Target, a DUF2513 domain-containing protein from Lacticaseibacillus: MDYFYLYELVLKTVNTERPTDGFALIKDLEKLEPVKRTLLAIGDDRRARQDFTNDTIDTLVNLISDGLIVGRITTTNMGKLFIIDRLSTAGHKYLDALSKPAFKEKVKAALRSQGVPVTIAAITKAITELIP

Starting design, a 94-residue minibinder: STRFERRFLESFKGRVENDGLKSEESFIKALEQVTDEFLRLAKSVQEERFVKIVFNFLKHNIKMQFSKIPDDSEENVQKVGRKIVYLVDQLLNW

Computed backbone of the complex, before any changes:
């Protein structure tokens, strides 16, 4: 699953399902048909399933750190503890903008034109620069 | 909420340290019992959320640590218990 699609799914899922932590978020994501298809295509590939989990966690960390999701992160020797409250005002604004196909295509085009690997930070920057 | 979370974590830590838990199933049952007790006490949405979040985090870490041991020998179960106590201590200093 590409990072841009995962970015949008995480924002949408936090807004609609209101998971309270990272485990609940992952379980809510796994209910979605696009994620089910991705996991089915991966099958028993343990590395690829772990990559999906890691990509989701990395997305969550970045969205909290960038102030799009209101939440907390506690890092321990055994893993990260997430408390997820809600989308921030900026998070809602970004999700609303991404719901418009023309805007979404503008963001994708800007990311392609940069010629660098698409990262969560690059997605946030592109949205910030293009949002009215 | 910090005082309530501390009481939750201390109660579970005490069960791990004092009861000599023997298996993954025993750790999960002890966690479920502490969780049920504190959910009955935590009627507010804020307090209930903390109990549920900490429960899910601890349950995951218990399962993860048990998946890394070759068997459930007393020595290996005690290693998992010490790691869980260490994690709880980190959360108490949160």

The site on the target has two parts. One is a pair of strands bearing T74, L81 and I83, joined by a loop from T76 to G79. The other is a loop from R18 to D21, with F23 on the helix just beyond it. The binder meets this surface mainly through helices 3 and 4 and its terminal W94.

Nothing here is measured in a lab: the structures are predicted, and each effect is judged from the computed interface. Every trial makes one substitution in the baseline, the best design so far. Below, residues belong to the binder unless marked as the target's.

## Trial 1: Y86Q

The Y86Q variant shows far poorer predicted binding than the starting design. Y86, on helix 4, rests against target N77 and hydrogen-bonds to it. Glutamine can also hydrogen-bond, but the variant has no reliable pose, so its contacts cannot explain the loss.

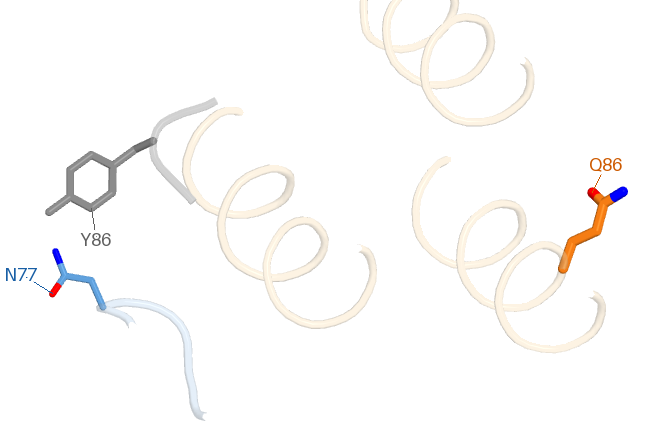
Y86Q laid onto the earlier design's pose near target N77, with the old side chain gray, the new one orange and the target blue. In every panel, a dashed line is a polar contact in that particular model; only those that persist from model to model count as bonds in the text.

## Trial 2: N56Y

For N56Y, predicted binding to the target is much lower. N56, on helix 3, only grazes target D21 and F23, and with tyrosine the binder cannot be placed with confidence. So light an original contact offers little explanation for so large a drop.

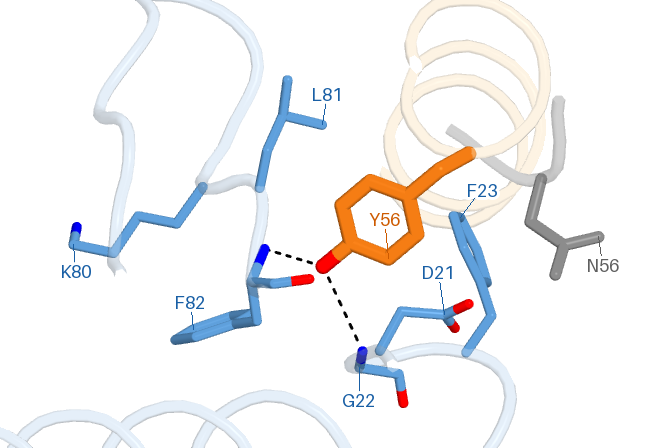
N56Y with target D21, F23 and K80 to F82.

## Trial 3: F50V

The complex with the F50V variant is modelled as about as tight as the baseline's. F50, on helix 3, lies against target I83, whereas the smaller valine makes no lasting contact and the pose shifts. The ring appears dispensable, but the starting design remains the baseline.

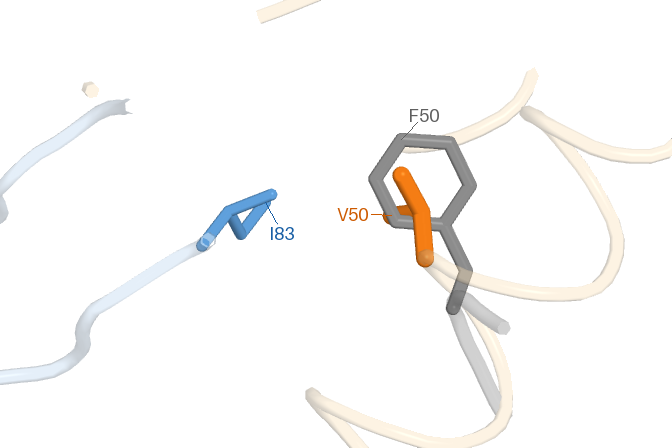
F50V with target I83.

## Trial 4: Y86N

The Y86N variant is expected to bind the target more avidly than the baseline. Asparagine gives up tyrosine's hydrogen bond and only brushes target N77, while F57 gains a contact with target G79. The benefit may be indirect, through a better seating of this target loop. Since glutamine fares so differently, merely replacing the ring with an amide cannot be the explanation. Y86N is carried forward.

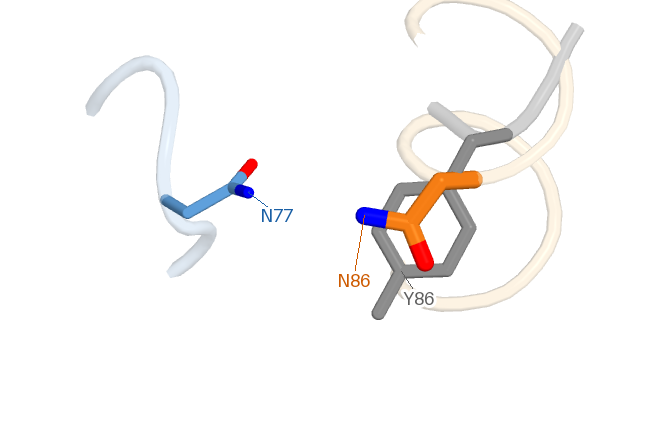
Y86N with target N77.

## Trial 5: F57M

The F57M variant shows far poorer computed binding than the new baseline. F57, on helix 3, nestles among target F23, G79, K80 and L81, linking both parts of the site. Methionine is hydrophobic but flexible and lacks a flat face, and no dependable pose emerges.

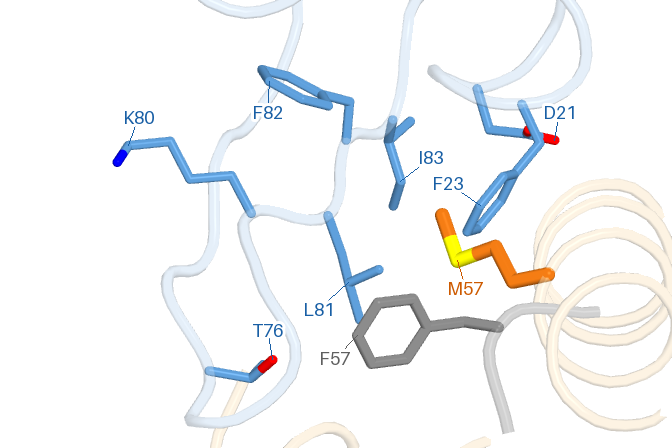
F57M with target residues including F23, T76, K80 and L81.

## Trial 6: F57L

For F57L, modelled binding is much lower. Leucine offers a shorter, branched hydrocarbon in place of the ring that spans target F23 and L81, and the binder's placement again becomes uncertain. Together with methionine, this suggests that hydrophobicity alone is not enough here.

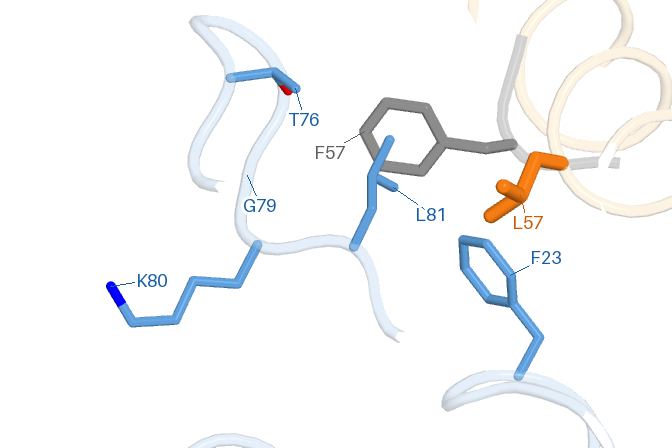
F57L with target F23, T76 and G79 to L81.

## Trial 7: N56Y

The N56Y variant, now carrying Y86N, is predicted to bind about as tightly as the baseline. Tyrosine loses asparagine's faint contacts with target D21 and F23 without finding a steady partner, and F57 parts from target F23. The contrast with trial 2 shows that a substitution's effect can depend on the rest of the sequence. N56 stays.

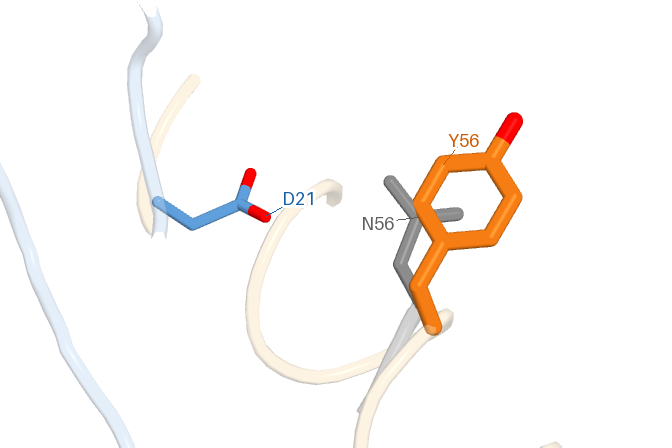
N56Y with target D21.

## Trial 8: Q65A

The Q65A variant is expected to bind far less avidly than the baseline. Q65, on helix 3, leans against target M78 in the loop between the strands. Alanine is probably too short to reach it, although there is no trustworthy pose to confirm this.

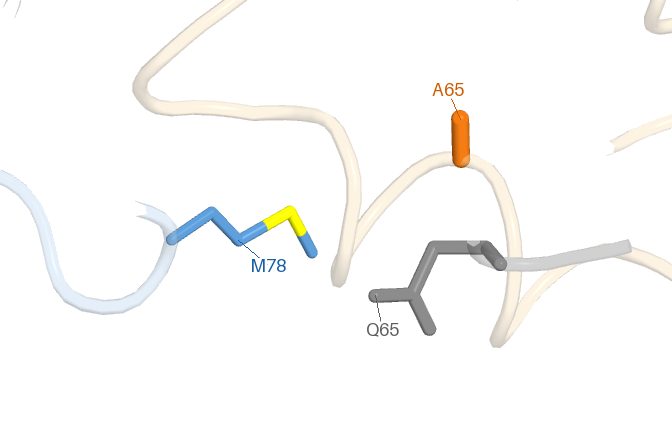
Q65A laid onto the earlier design's pose, with target M78.

## Trial 9: F57Q

The F57Q variant shows much poorer predicted binding. A polar amide replaces the ring beside the nonpolar target F23 and L81, and no clear binding arrangement results. With three different replacements all costly, the likely requirement is the ring's size and flat shape.

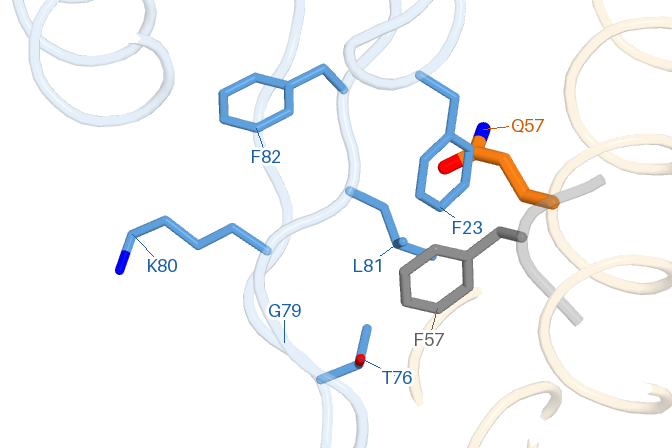
F57Q with target F23, T76 and G79 to F82.

## Trial 10: Q65I

For Q65I, computed binding is far lower. Isoleucine might seem a natural partner for target M78, yet the variant cannot be positioned reliably. Read alongside alanine, this suggests that glutamine's reach or its polar tip matters more than added hydrophobicity.

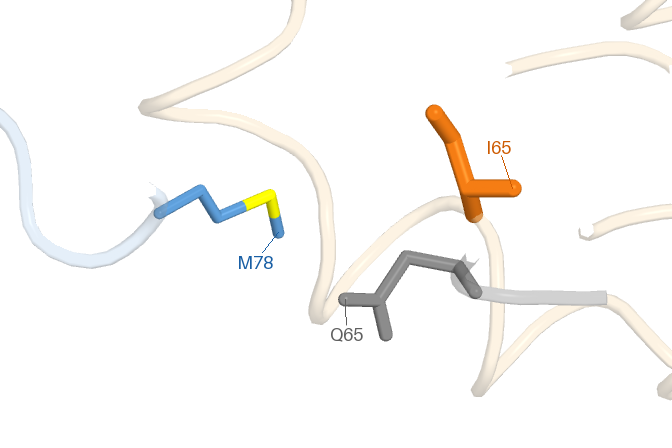
Q65I laid onto the earlier design's pose, with target M78.

## Trial 11: H60N

The complex with the H60N variant is predicted to be much less tight than the baseline's. H60, on helix 3, sits against target F23, while the asparagine variant has no convincing pose. Asparagine keeps polarity but loses the ring, which plausibly suits an aromatic neighbour better.

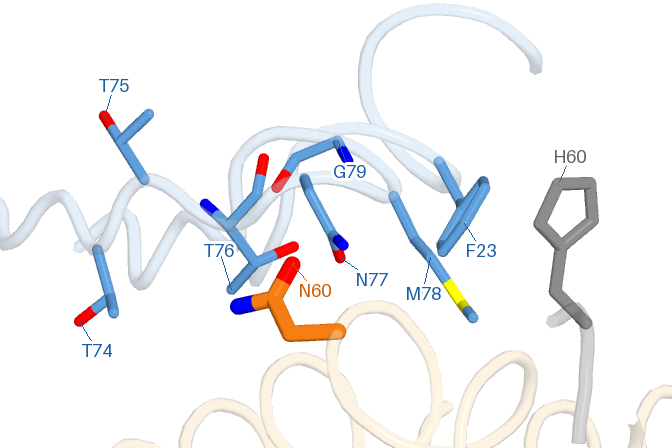
H60N laid onto the earlier design's pose, with target F23 and T74 to G79.

## Trial 12: L87M

The L87M variant is expected to bind about as well as the baseline. On helix 4, methionine keeps leucine's contacts with target T76 and M78 and adds a backbone hydrogen bond to target N77, as does binder K83. F57 reaches target T76, while Q90 trades its hydrogen bond to target N77 for simple packing. More contacts need not mean a better design, and L87 stays.

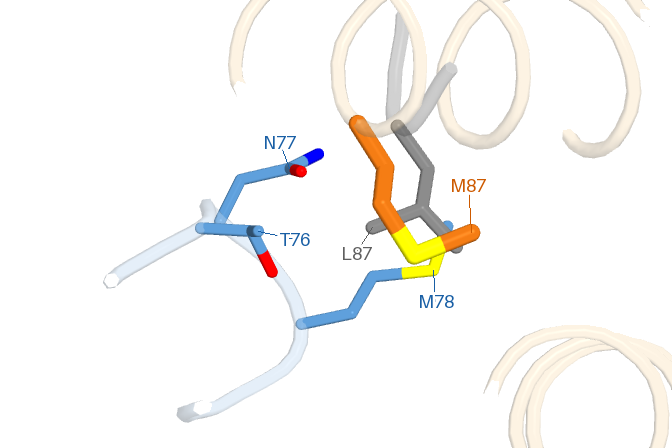
L87M with target T76, N77 and M78.

## Trial 13: I53A

The I53A variant shows far better predicted binding. I53, on helix 3, touches target T20, D21 and I83, whereas alanine touches only target D21. One helical turn away, R49 gives up its salt bridge with target D85 and hydrogen-bonds to the backbone of target R18 and P19, despite bringing two positive arginines close together.

A reasonable inference is that the smaller side chain lets helix 3 settle against this target loop. I53A joins Y86N in the baseline.

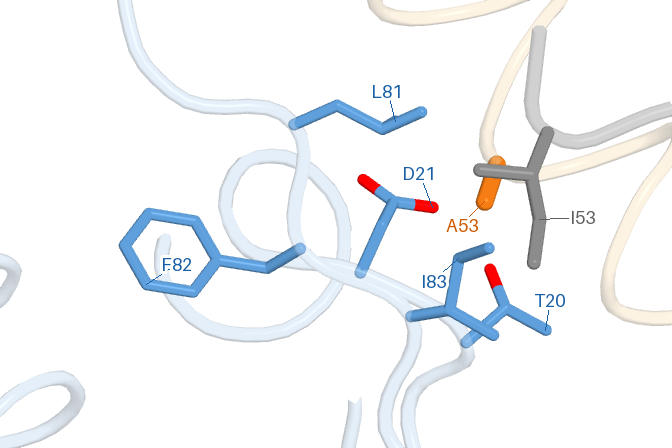
I53A with target T20, D21 and L81 to I83.

## Trial 14: L87Q

For L87Q, modelled binding is lower than the new baseline's. Glutamine still meets target T76 and M78 and adds a hydrogen bond to the threonine. A53 and W94 gain contacts too, but Q90 loses its hydrogen bond to target N77. The tolerated L87M also loses that bond, so the likelier cost is a polar amide in a spot suited to nonpolar packing.

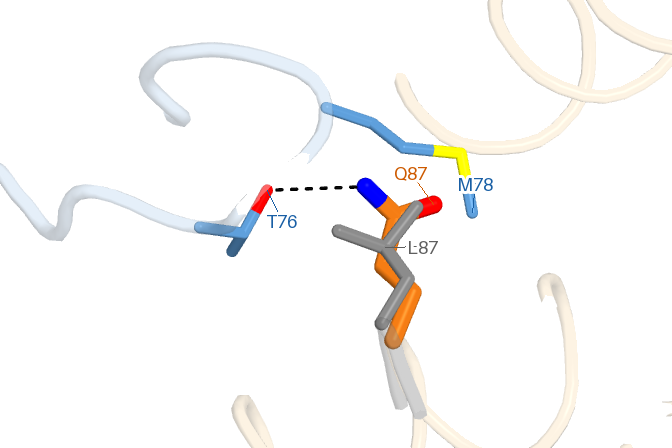
L87Q with target T76 and M78.

## Trial 15: N56F

The complex with the N56F variant is computed to be less tight than the baseline's. In this baseline, N56 fits against target D21 and F23 and hydrogen-bonds to the aspartate. Phenylalanine cannot donate that bond and only skims both residues, which probably accounts for the decline.

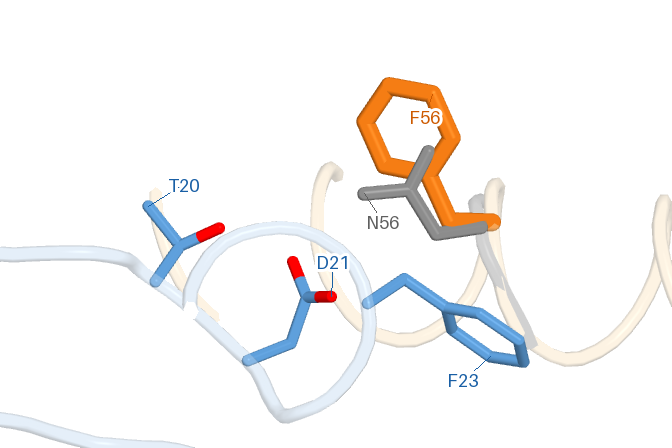
N56F with target T20, D21 and F23.

## Trial 16: N61Y

The N61Y variant is predicted to bind less avidly than the baseline. Both side chains contact target M78 from helix 3, but with tyrosine, Q65 loses that same partner and F57 loses target G79 and K80. The larger residue seems to keep its own contact at its neighbours' expense.

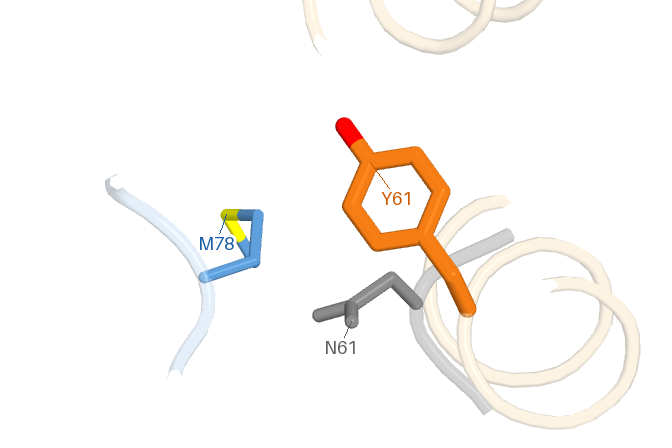
N61Y with target M78.

## Trial 17: N61P

The N61P variant shows far poorer modelled binding. Asparagine lies against target M78, while proline leaves the pose unresolved. Proline lacks the backbone NH that a helix uses for hydrogen bonding, so it may distort the stretch carrying F57, H60 and Q65.

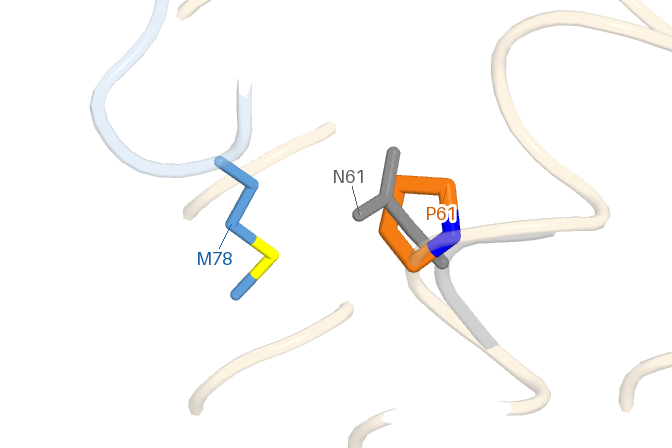
N61P laid onto the earlier design's pose, with target M78.

## Trial 18: A53N

For A53N, predicted binding is much lower. The pose shifts, position 53 moves from target D21 to target T74, and R49 loses its hydrogen bonds to the backbone of target R18 and P19. Polar asparagine and nonpolar isoleucine both fall well short of alanine, which points to size as the constraint.

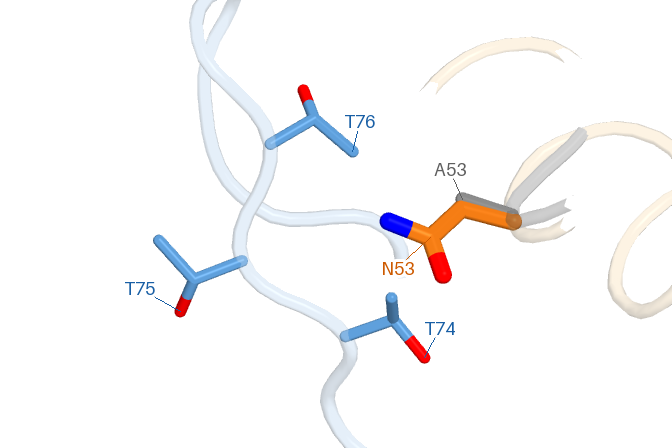
A53N with the old binder laid onto the new pose, beside target T74, T75 and T76.

## Trial 19: N56L

The complex with the N56L variant is expected to be less tight than the baseline's. Like phenylalanine, leucine forfeits the hydrogen bond to target D21 and makes only glancing contact with it and target F23. A hydrogen-bond donor appears useful here, at least alongside A53.

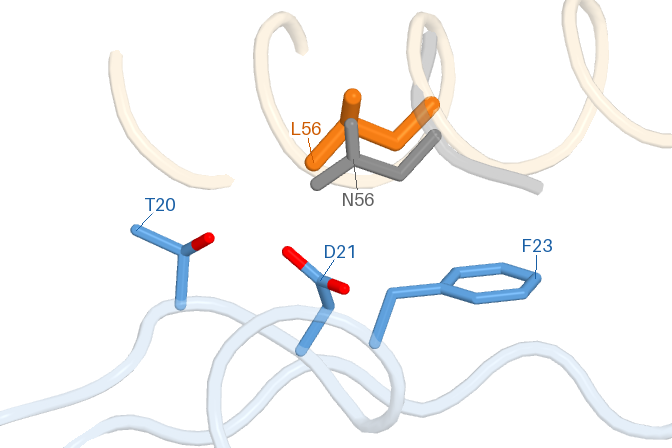
N56L with target T20, D21 and F23.

## The final design

The best design overall comes from trial 13 and carries I53A and Y86N. Its interface is modelled with confidence, and its predicted binding is far better than the starting design's.

Final sequence: STRFERRFLESFKGRVENDGLKSEESFIKALEQVTDEFLRLAKSVQEERFVKAVFNFLKHNIKMQFSKIPDDSEENVQKVGRKIVNLVDQLLNW

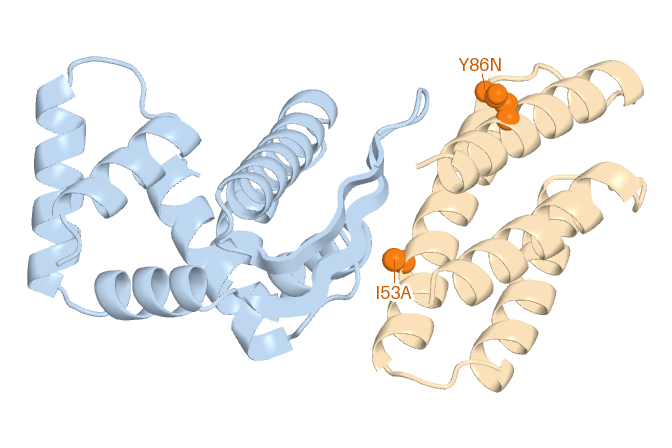
The whole final complex, with the target pale blue, the binder pale orange and the side chains changed by I53A and Y86N as orange spheres.

## What this target wants

The predictions favor an interface carried by helix 3: a phenylalanine ring at 57 against target F23 and L81, histidine at 60 beside target F23, and asparagine at 61 and glutamine at 65 against target M78. They favor a very small side chain at 53, with which R49 reaches the backbone of target R18 and P19. In that setting, position 56 does best with asparagine, which hydrogen-bonds to target D21.

On helix 4, they favor a nonpolar leucine or methionine at 87 against target T76 and M78. At 86, asparagine ranks above tyrosine and far above glutamine. Position 50, back on helix 3, looks more forgiving, though only valine is tried there.

The predictions argue against removing the rings at 57 and 60, enlarging 53, and placing bulky hydrophobic residues at 56. They also disfavor tyrosine or proline at 61, alanine or isoleucine at 65, and a polar amide at 87.